A lone histidine sat on a strand in this binding site, among greasy side chains ringed by arginines and lysines. The target was the protein component of ribonuclease P from a Dehalococcoidia bacterium.

Target sequence: MRDLGDPSGHAGRTPPATPPGRLRRRSEFALVMREGRRARHPLLHLVVRRTGAPGTRIGFSVGKRVGGAVVRNQVKRRLRMIVRGLPWRDGLDIVVLAQPPAAVASFETLSSALTRTSQQARTLESAASGNTPDTGAGRPQ

Facing it was an acidic minibinder of 78 residues, which met the target through two helices.

Starting design: DEEDEDDEDEDEEIEEMYLNSLIDELLRLLKLLKKAKSPKKKAKLVKRIEEEAIEIIEFFYQFYTPNYEFYDDEDDDQ

Co-folded model of the target and the binder:
């Protein structure tokens, strides 16, 4: 009785959360900054642009104001981890900009900040509590 | 894991784009102030201009004076 050769699937059998893509090109970031709407939190800001295209892409910026290179890489890794766990709405380009207090925030505080700011910016699906994927909810809202 | 360490120069460029977006908003507010006709509208624009300018200034203060002393939020924000 063997596992299916390293289920390679981590996250277990979590249904296909569509992981967000990444914003990578300078012109994409520039467009978000020019046309997006800002949502502010003391630990991080979001800039959100509706694209009209399928998929949601997220870029990160952790500038030198946050700290030295080790700190910036740690914050960026934490933010990437947090965003992979959120139920993003489709059709968005989002830039997450860390602010200096993010350097000393705990992971839990940073996660709460990003989640709340994302909710305020209306970038998340309304996740019902828990994971009752089988609620048979026709349209549970 | 380390393959996710992107180019740090790109993060600086993105931060510069953000700063430029703040500057662009300030310029937009200044243009609106120049066209505003009522004193009440002017006063509201000046307040927004001040708030934007403070954010820009604080951007540079933290970059050049990393150990500034902020007073805590005197208001109990959320």
């Amino acid at each position: 009785m063997r596992d299916l050769g390293d289920p390679s699937g981590h996250a277990g059998r979590t249904p296909p959360a569509t992981p967000p893509g990444r914003l990578r090109r300078r012109s994409e970031f520039a467009l978000v900054m020019r046309e997006g709407r800002r949502a502010r939190h003391p630990l991080l800001h979001l800039v959100v642009r509706r694209t009209g295209a399928p998929g949601t892409r997220i870029g990160f910026s952790v500038g030198k104001r946050v700290g030295g290179a080790v700190v910036r890489n740690q914050v960026k890794r934490r933010l990437r981890m947090i965003v992979r766990g959120l139920p993003w709405r489709d059709g968005l380009d989002i830039v997450v900009l860390a602010q200096p207090p993010a350097a000393v925030a705990s992971f839990e505080t940073l996660s709460s900040a990003l989640t709340r700011t994302s909710q305020q910016a209306r970038t998340l699906e309304s996740a019902a509590s828990g994971n009752t994927p089988d609620t048979g909810a026709g349209r549970p809202q | 894991d380390e393959e996710d360490e992107d180019d740090e120069d790109e993060d600086e460029e993105i931060e510069e784009m953000y700063l430029n977006s703040l500057i662009d908003e300030l310029l937009r507010l200044l243009k609106l102030l120049k066209k505003a006709k009522s004193p009440k509208k002017k006063a509201k624009l000046v307040k927004r201009i001040e708030e934007e300018a403070i954010e820009i200034i604080e951007f540079f203060y933290q970059f050049y004076t990393p150990n500034y002393e902020f007073y805590d939020d005197e208001d109990d924000d959320q």

Every structure and outcome here was computed, and none was confirmed by experiment. Each trial made substitutions in the baseline, the best design up to that point.

## Trial 1

I14M+F59E scored far below the baseline. Ile14, on the binder's first helix, had rested against the target's Phe29 and Ser61, and Phe59, on the second, against its Arg65. The variant could not be placed reliably, and either substitution might have been responsible.

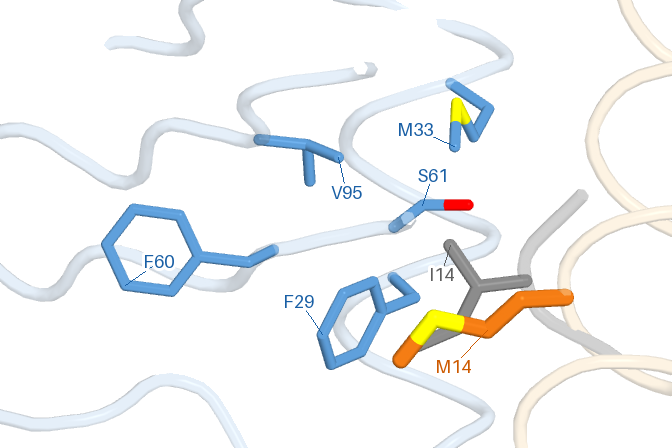
I14M near the target's Phe29 and Ser61, with the old side chain gray, the new one orange and target residues blue. Only one of the repeated predictions is pictured each time, with dashes for its possible hydrogen bonds; the text follows the consensus of the predictions, so the two can differ.

## Trial 2

With Y18K, predicted affinity fell sharply. The first helix's Tyr18 had lain against the target's Met33, Val47 and Leu97 and hydrogen-bonded to that histidine, His45. No dependable binding mode remained. Lysine probably failed to replace the ring while bringing positive charge to an already basic surface.

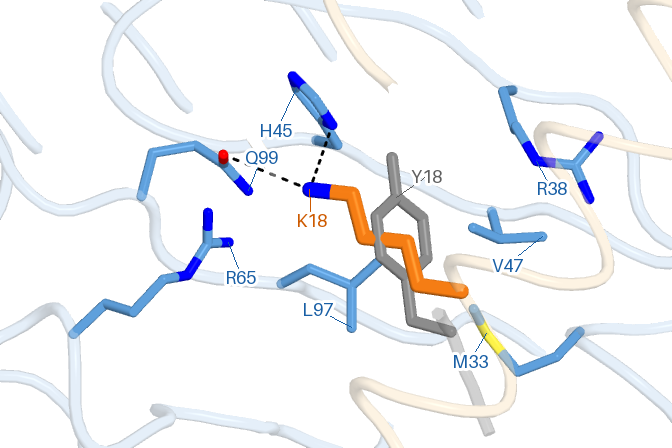
Y18K beside the target's Met33, His45, Val47 and Leu97.

## Trial 3

E8F+E13Y ranked about level with the baseline and was not kept. Both first-helix glutamates traded salt bridges for packing: Phe8 met the target's Ala69, Arg72 and Asn73, and Tyr13 its Arg26. The binder's Glu10 picked up a salt bridge to Arg26, perhaps helping to compensate.

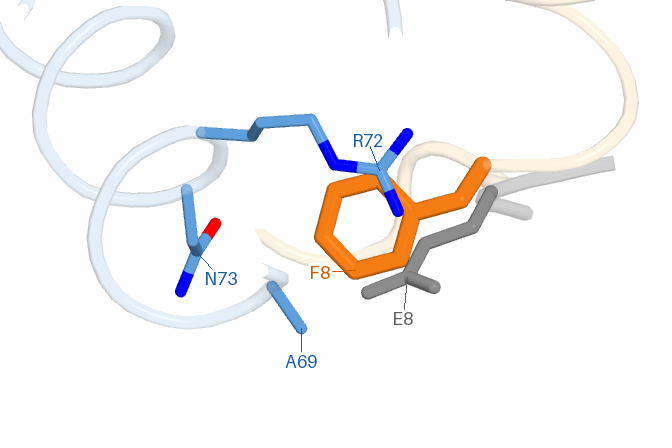
E8F with the target's Ala69, Arg72 and Asn73.

## Trial 4

D11F+S21Y+F59Y was a poorer predicted binder, with an uncertain placement. On the first helix, Asp11 had paired with the target's Lys76 and made a backbone hydrogen bond with its Ser61, while Ser21 had touched its Met33 and Arg38. Losing the aspartate's charge was a plausible cost, though neither tyrosine was tested alone.

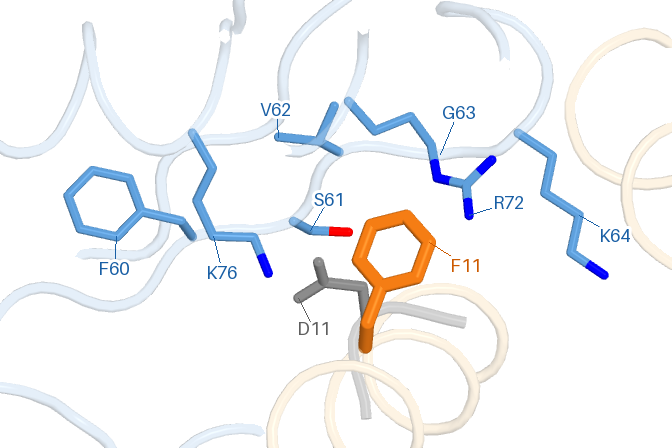
D11F among the target's Ser61, Val62 and Lys76.

## Trial 5

D6E+E15P ranked lower and gave no trustworthy complex. The binder's Asp6 sat in a loop without a lasting contact, but Glu15 had touched the target's Gly63 and paired with its Arg65. Proline removed that charge and may also have distorted the first helix.

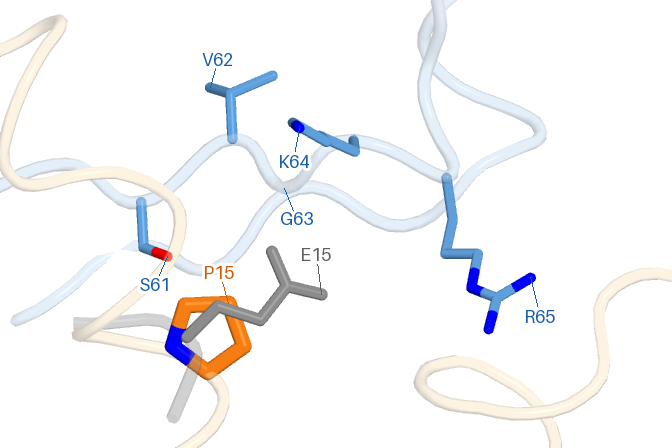
E15P near the target's Gly63 and Arg65.

## Trial 6

Predicted affinity fell with S21D. The binder's serine had touched the target's Met33 and made a backbone hydrogen bond with its Arg38; the aspartate variant had no clear docking position. An acid beside arginine looked reasonable, but a charge so near methionine may have been unwelcome.

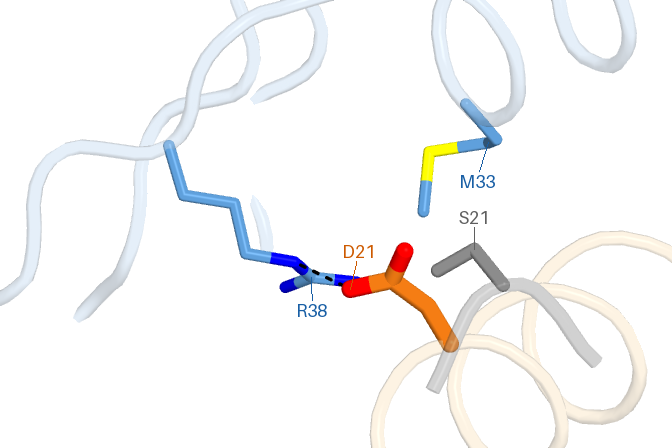
S21D by the target's Met33 and Arg38.

## Trial 7

E5N+I14A+F63M scored below the baseline, its position unresolved. The binder's loop residue Glu5 had no regular partner. Alanine offered the target's Phe29 less surface than isoleucine had, and methionine replaced a second-helix ring lying against its Lys64 and Arg65. Either could have loosened the fit.

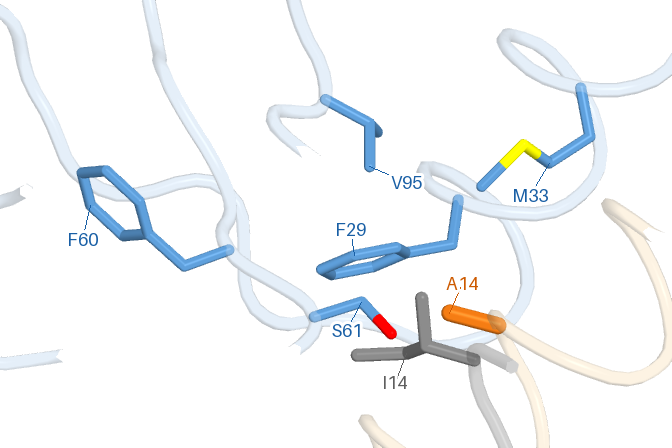
I14A facing the target's Phe29 and Ser61.

## Trial 8

M17E made a much poorer predicted binder. The first helix's Met17 had nestled against the target's Arg26, Phe29 and Ala30, and with glutamate no convincing complex emerged. Despite the arginine, this spot seemed to prefer an uncharged, greasy chain.

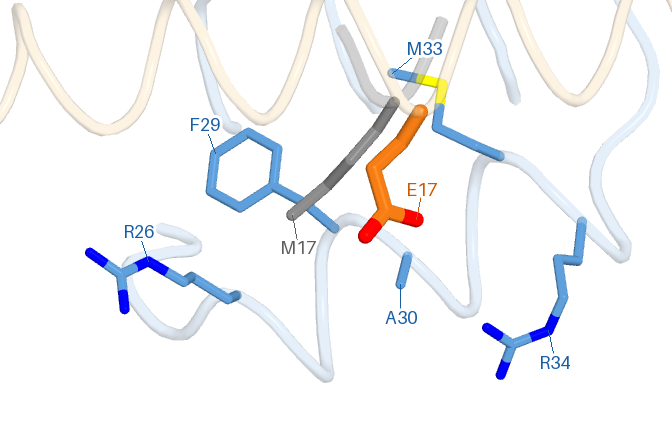
M17E near the target's Arg26, Phe29 and Ala30.

## Trial 9

Y18P+L22S+F63G ranked far lower and could not be docked with confidence. It removed the binder's rings from beside the target's His45 and Arg65, along with a first-helix leucine that only grazed its Arg38. Proline and glycine also tend to destabilize helices, so both fold and contacts may have suffered.

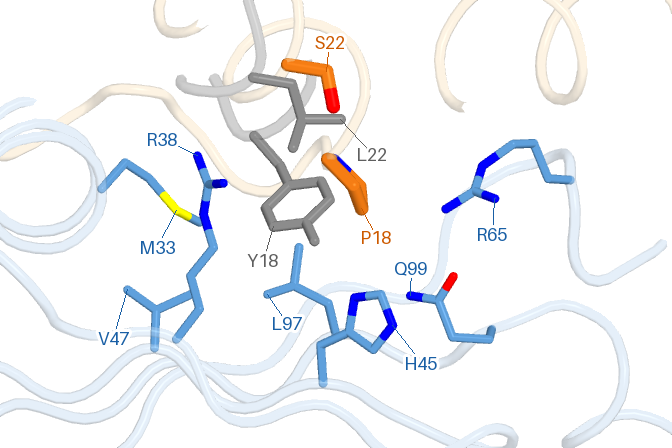
Y18P and L22S, laid onto the earlier design's pose, near the target's Met33, Arg38 and His45.

## Trial 10

M17W scored far below the baseline, leaving no reliable arrangement. Tryptophan kept the position hydrophobic, but its rigid rings were probably too bulky where the binder's flexible methionine had fitted against the target's Phe29 and Ala30. Together with the glutamate result, this suggested that shape and polarity both mattered.

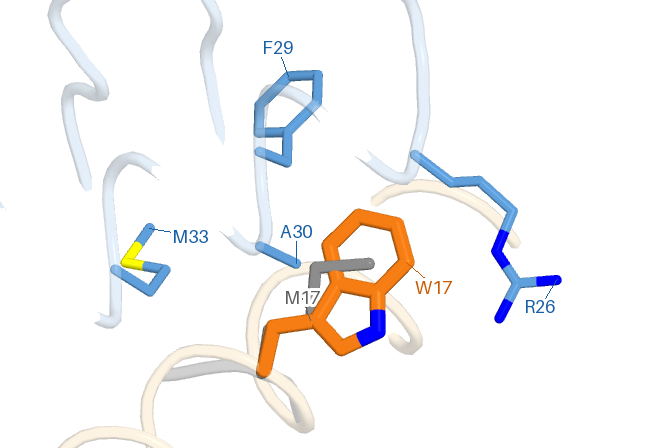
M17W against the target's Arg26, Phe29 and Ala30.

## Trial 11

E55K brought a steep fall in predicted affinity. Glu55, on the binder's second helix, had formed a salt bridge with the target's Arg40. Reversing the charge presumably turned attraction into repulsion, and the binding mode became uncertain.

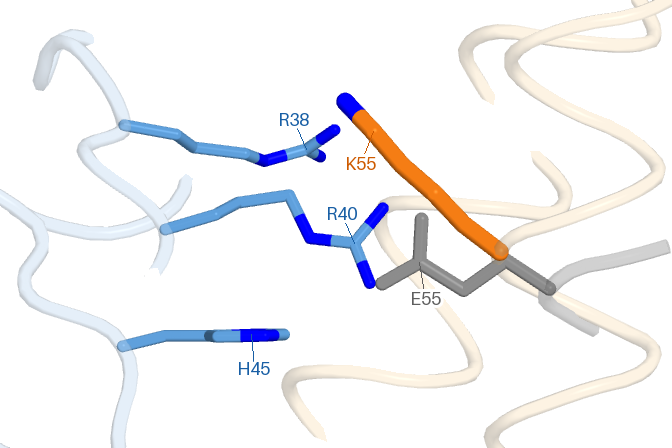
E55K, laid onto the earlier design's pose, by the target's Arg38 and Arg40.

## Trial 12

D1E+E12S+E15D ranked lower, without a settled placement. The binder's terminal Asp1 had no steady partner, whereas the first helix's Glu12 and Glu15 had paired with the target's Lys64 and Arg65. Serine dropped one charge and aspartate shortened the other's reach, either of which might explain the decline.

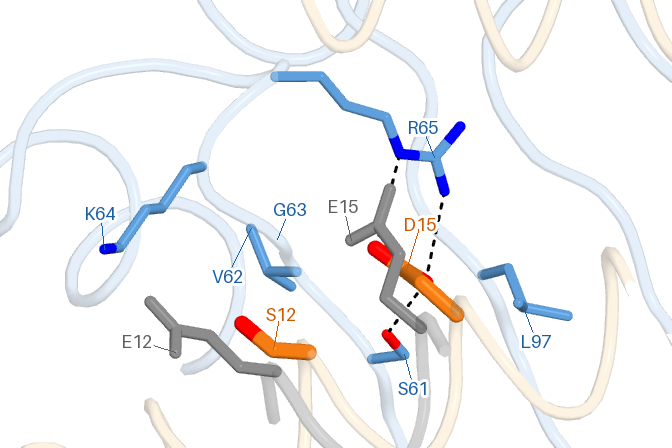
E15D and E12S beside the target's Lys64 and Arg65.

## Trial 13

With E10L, predicted affinity rose, and the variant became the baseline. The first helix's Glu10 had only brushed the target's Arg24; leucine settled against its Arg26 and Phe29, plausibly extending the hydrophobic contact. The binder's Asp11 also gained a hydrogen bond to the backbone of the target's Val62.

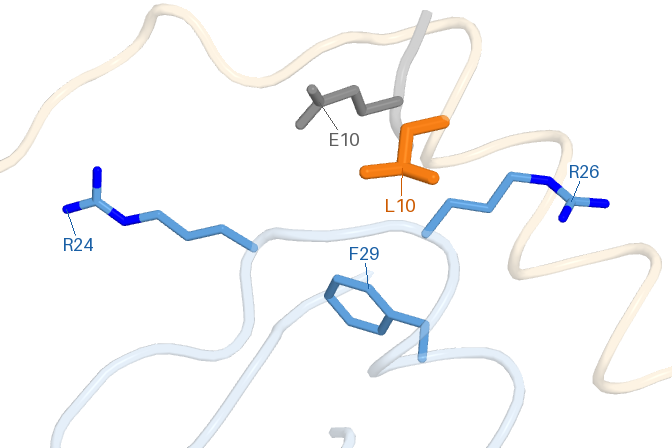
E10L with the target's Arg24, Arg26 and Phe29.

## Trial 14

E3D+E5L+P66A scored above the baseline and replaced it. None of the original residues had held a steady contact. Now the binder's loop residue Asp3 paired with the target's Arg24, and Ala66, on the second helix, lay against its Lys64 and Arg65. Leu5 stayed unengaged. Both new interactions could have helped, but their shares were unknown.

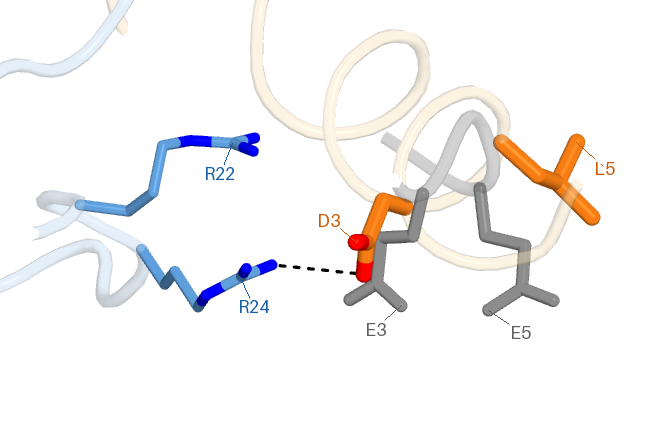
E3D and E5L near the target's Arg22 and Arg24.

## Trial 15

D11L+E12W was a far poorer predicted binder. The binder's Asp11 had hydrogen-bonded to the target's Ser61 and Val62 and paired with its Lys76; leucine merely skimmed the first two. Glu12 had bonded to the backbone of the target's Lys64, while tryptophan found no stable partner. The binder's Leu10 also lost the target's Phe29. Greasy side chains apparently could not replace this polar network.

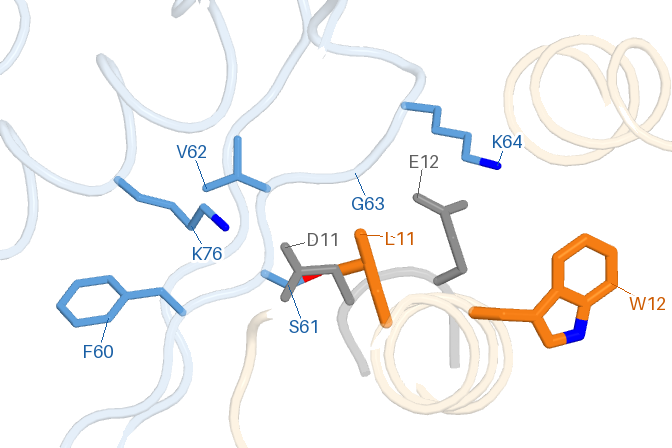
D11L and E12W around the target's Ser61, Val62, Lys64 and Lys76.

## Trial 16

S21F+I56T ranked higher and was carried forward. The binder's Ser21 by then made only glancing contacts, and phenylalanine lay against the target's Arg38, whose long side chain can accommodate a ring. Position 56, on the second helix, had no steady contact before or after. That pointed to the phenylalanine, though it was not isolated and tyrosine here had been part of a lower-ranking variant.

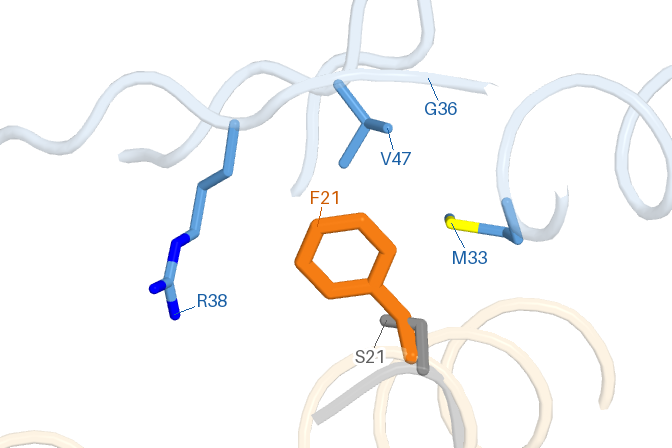
S21F next to the target's Met33 and Arg38.

## Trial 17

Predicted affinity fell heavily with Y18I+Q62I+F70E, and no credible complex appeared. Isoleucine could preserve neither Tyr18's hydrogen bond to the target's His45 nor the one from the second helix's Gln62 to its Arg65. The binder's Phe70 had no lasting contact. The earlier lysine result made the tyrosine's loss a likely contributor.

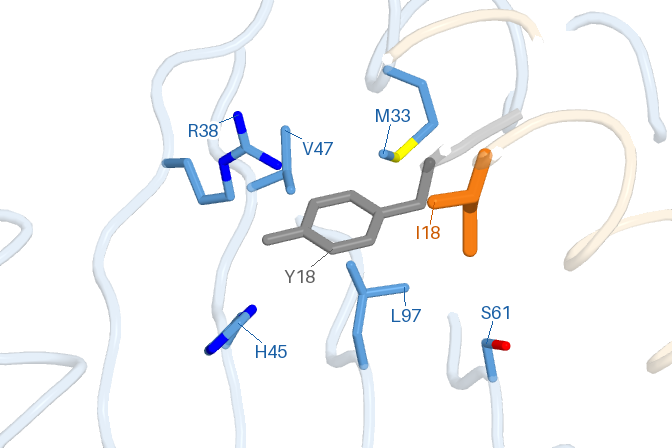
Y18I among the target's Met33, His45, Val47 and Leu97.

## Trial 18

E2F+L22F+E52R scored far below the baseline, with its placement in doubt. The binder's loop residue Glu2 and its Leu22 had contributed little contact, but the second helix's Glu52 had bridged the target's Arg38 and Arg40. An arginine facing those arginines was the natural suspect, although it was not tested alone.

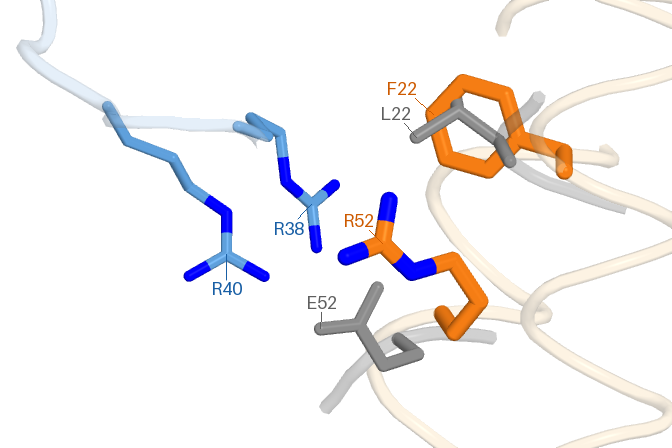
E52R and L22F, laid onto the earlier design's pose, near the target's Arg38 and Arg40.

## Trial 19

E15I+M17I+A66E ranked much lower and yielded no secure binding mode. The binder lost Glu15's salt bridge to the target's Arg65, put a branched chain where Met17 had met its Phe29, Ala30 and Met33, and enlarged Ala66 beside its Lys64. Any of these could have disturbed the fit.

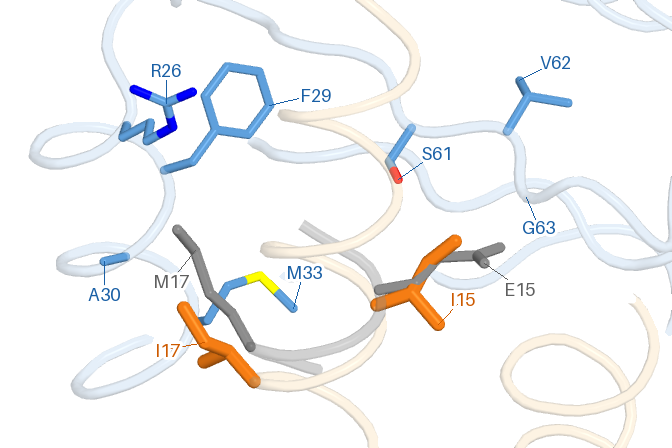
M17I and E15I near the target's Phe29, Ala30 and Gly63.

## What the predictions favored

The best design came from trial 16 and carried E3D+E5L+E10L+S21F+I56T+P66A. It ranked far higher than the start, with a confidently predicted interface.

Final design: DEDDLDDEDLDEEIEEMYLNFLIDELLRLLKLLKKAKSPKKKAKLVKRIEEEAIETIEFFYQFYTANYEFYDDEDDDQ

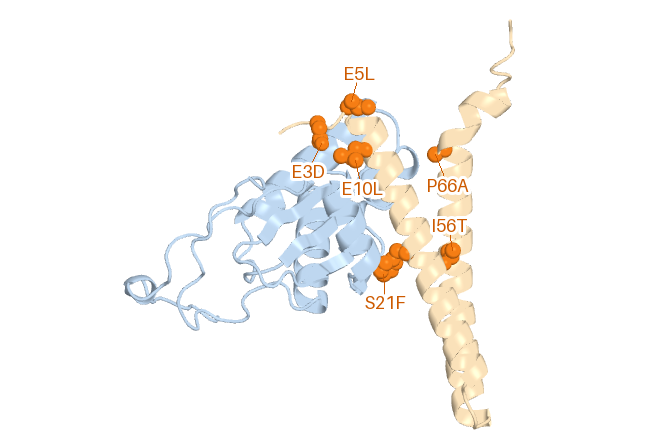
The whole final complex, with the target pale blue, the binder pale orange and side chains that differ from the start as orange spheres.

The predictions favored a hydrophobic center on the binder's first helix: flexible Met17 against the target's Phe29, Ala30 and Met33, and aromatic Tyr18 against its Val47 and Leu97, hydrogen-bonded to His45. With less direct evidence, they supported the binder's Ile14 beside the target's Phe29 and its Phe21 on the target's Arg38. Leucine at binder position 10 helped, although its contacts did not persist in the final model.

Around that center, they favored acids: the binder's Asp11, Glu12 and Glu15 toward the target's Lys76, Lys64 and Arg65, and its Glu52 and Glu55 toward Arg38 and Arg40. The clearest things to avoid were charge or excess bulk at binder position 17, lysine at 18 or 55, and aspartate at 21. Combined substitutions also argued against hydrophobic replacements at 11 and 12, and against introducing proline or glycine into the contacting helices.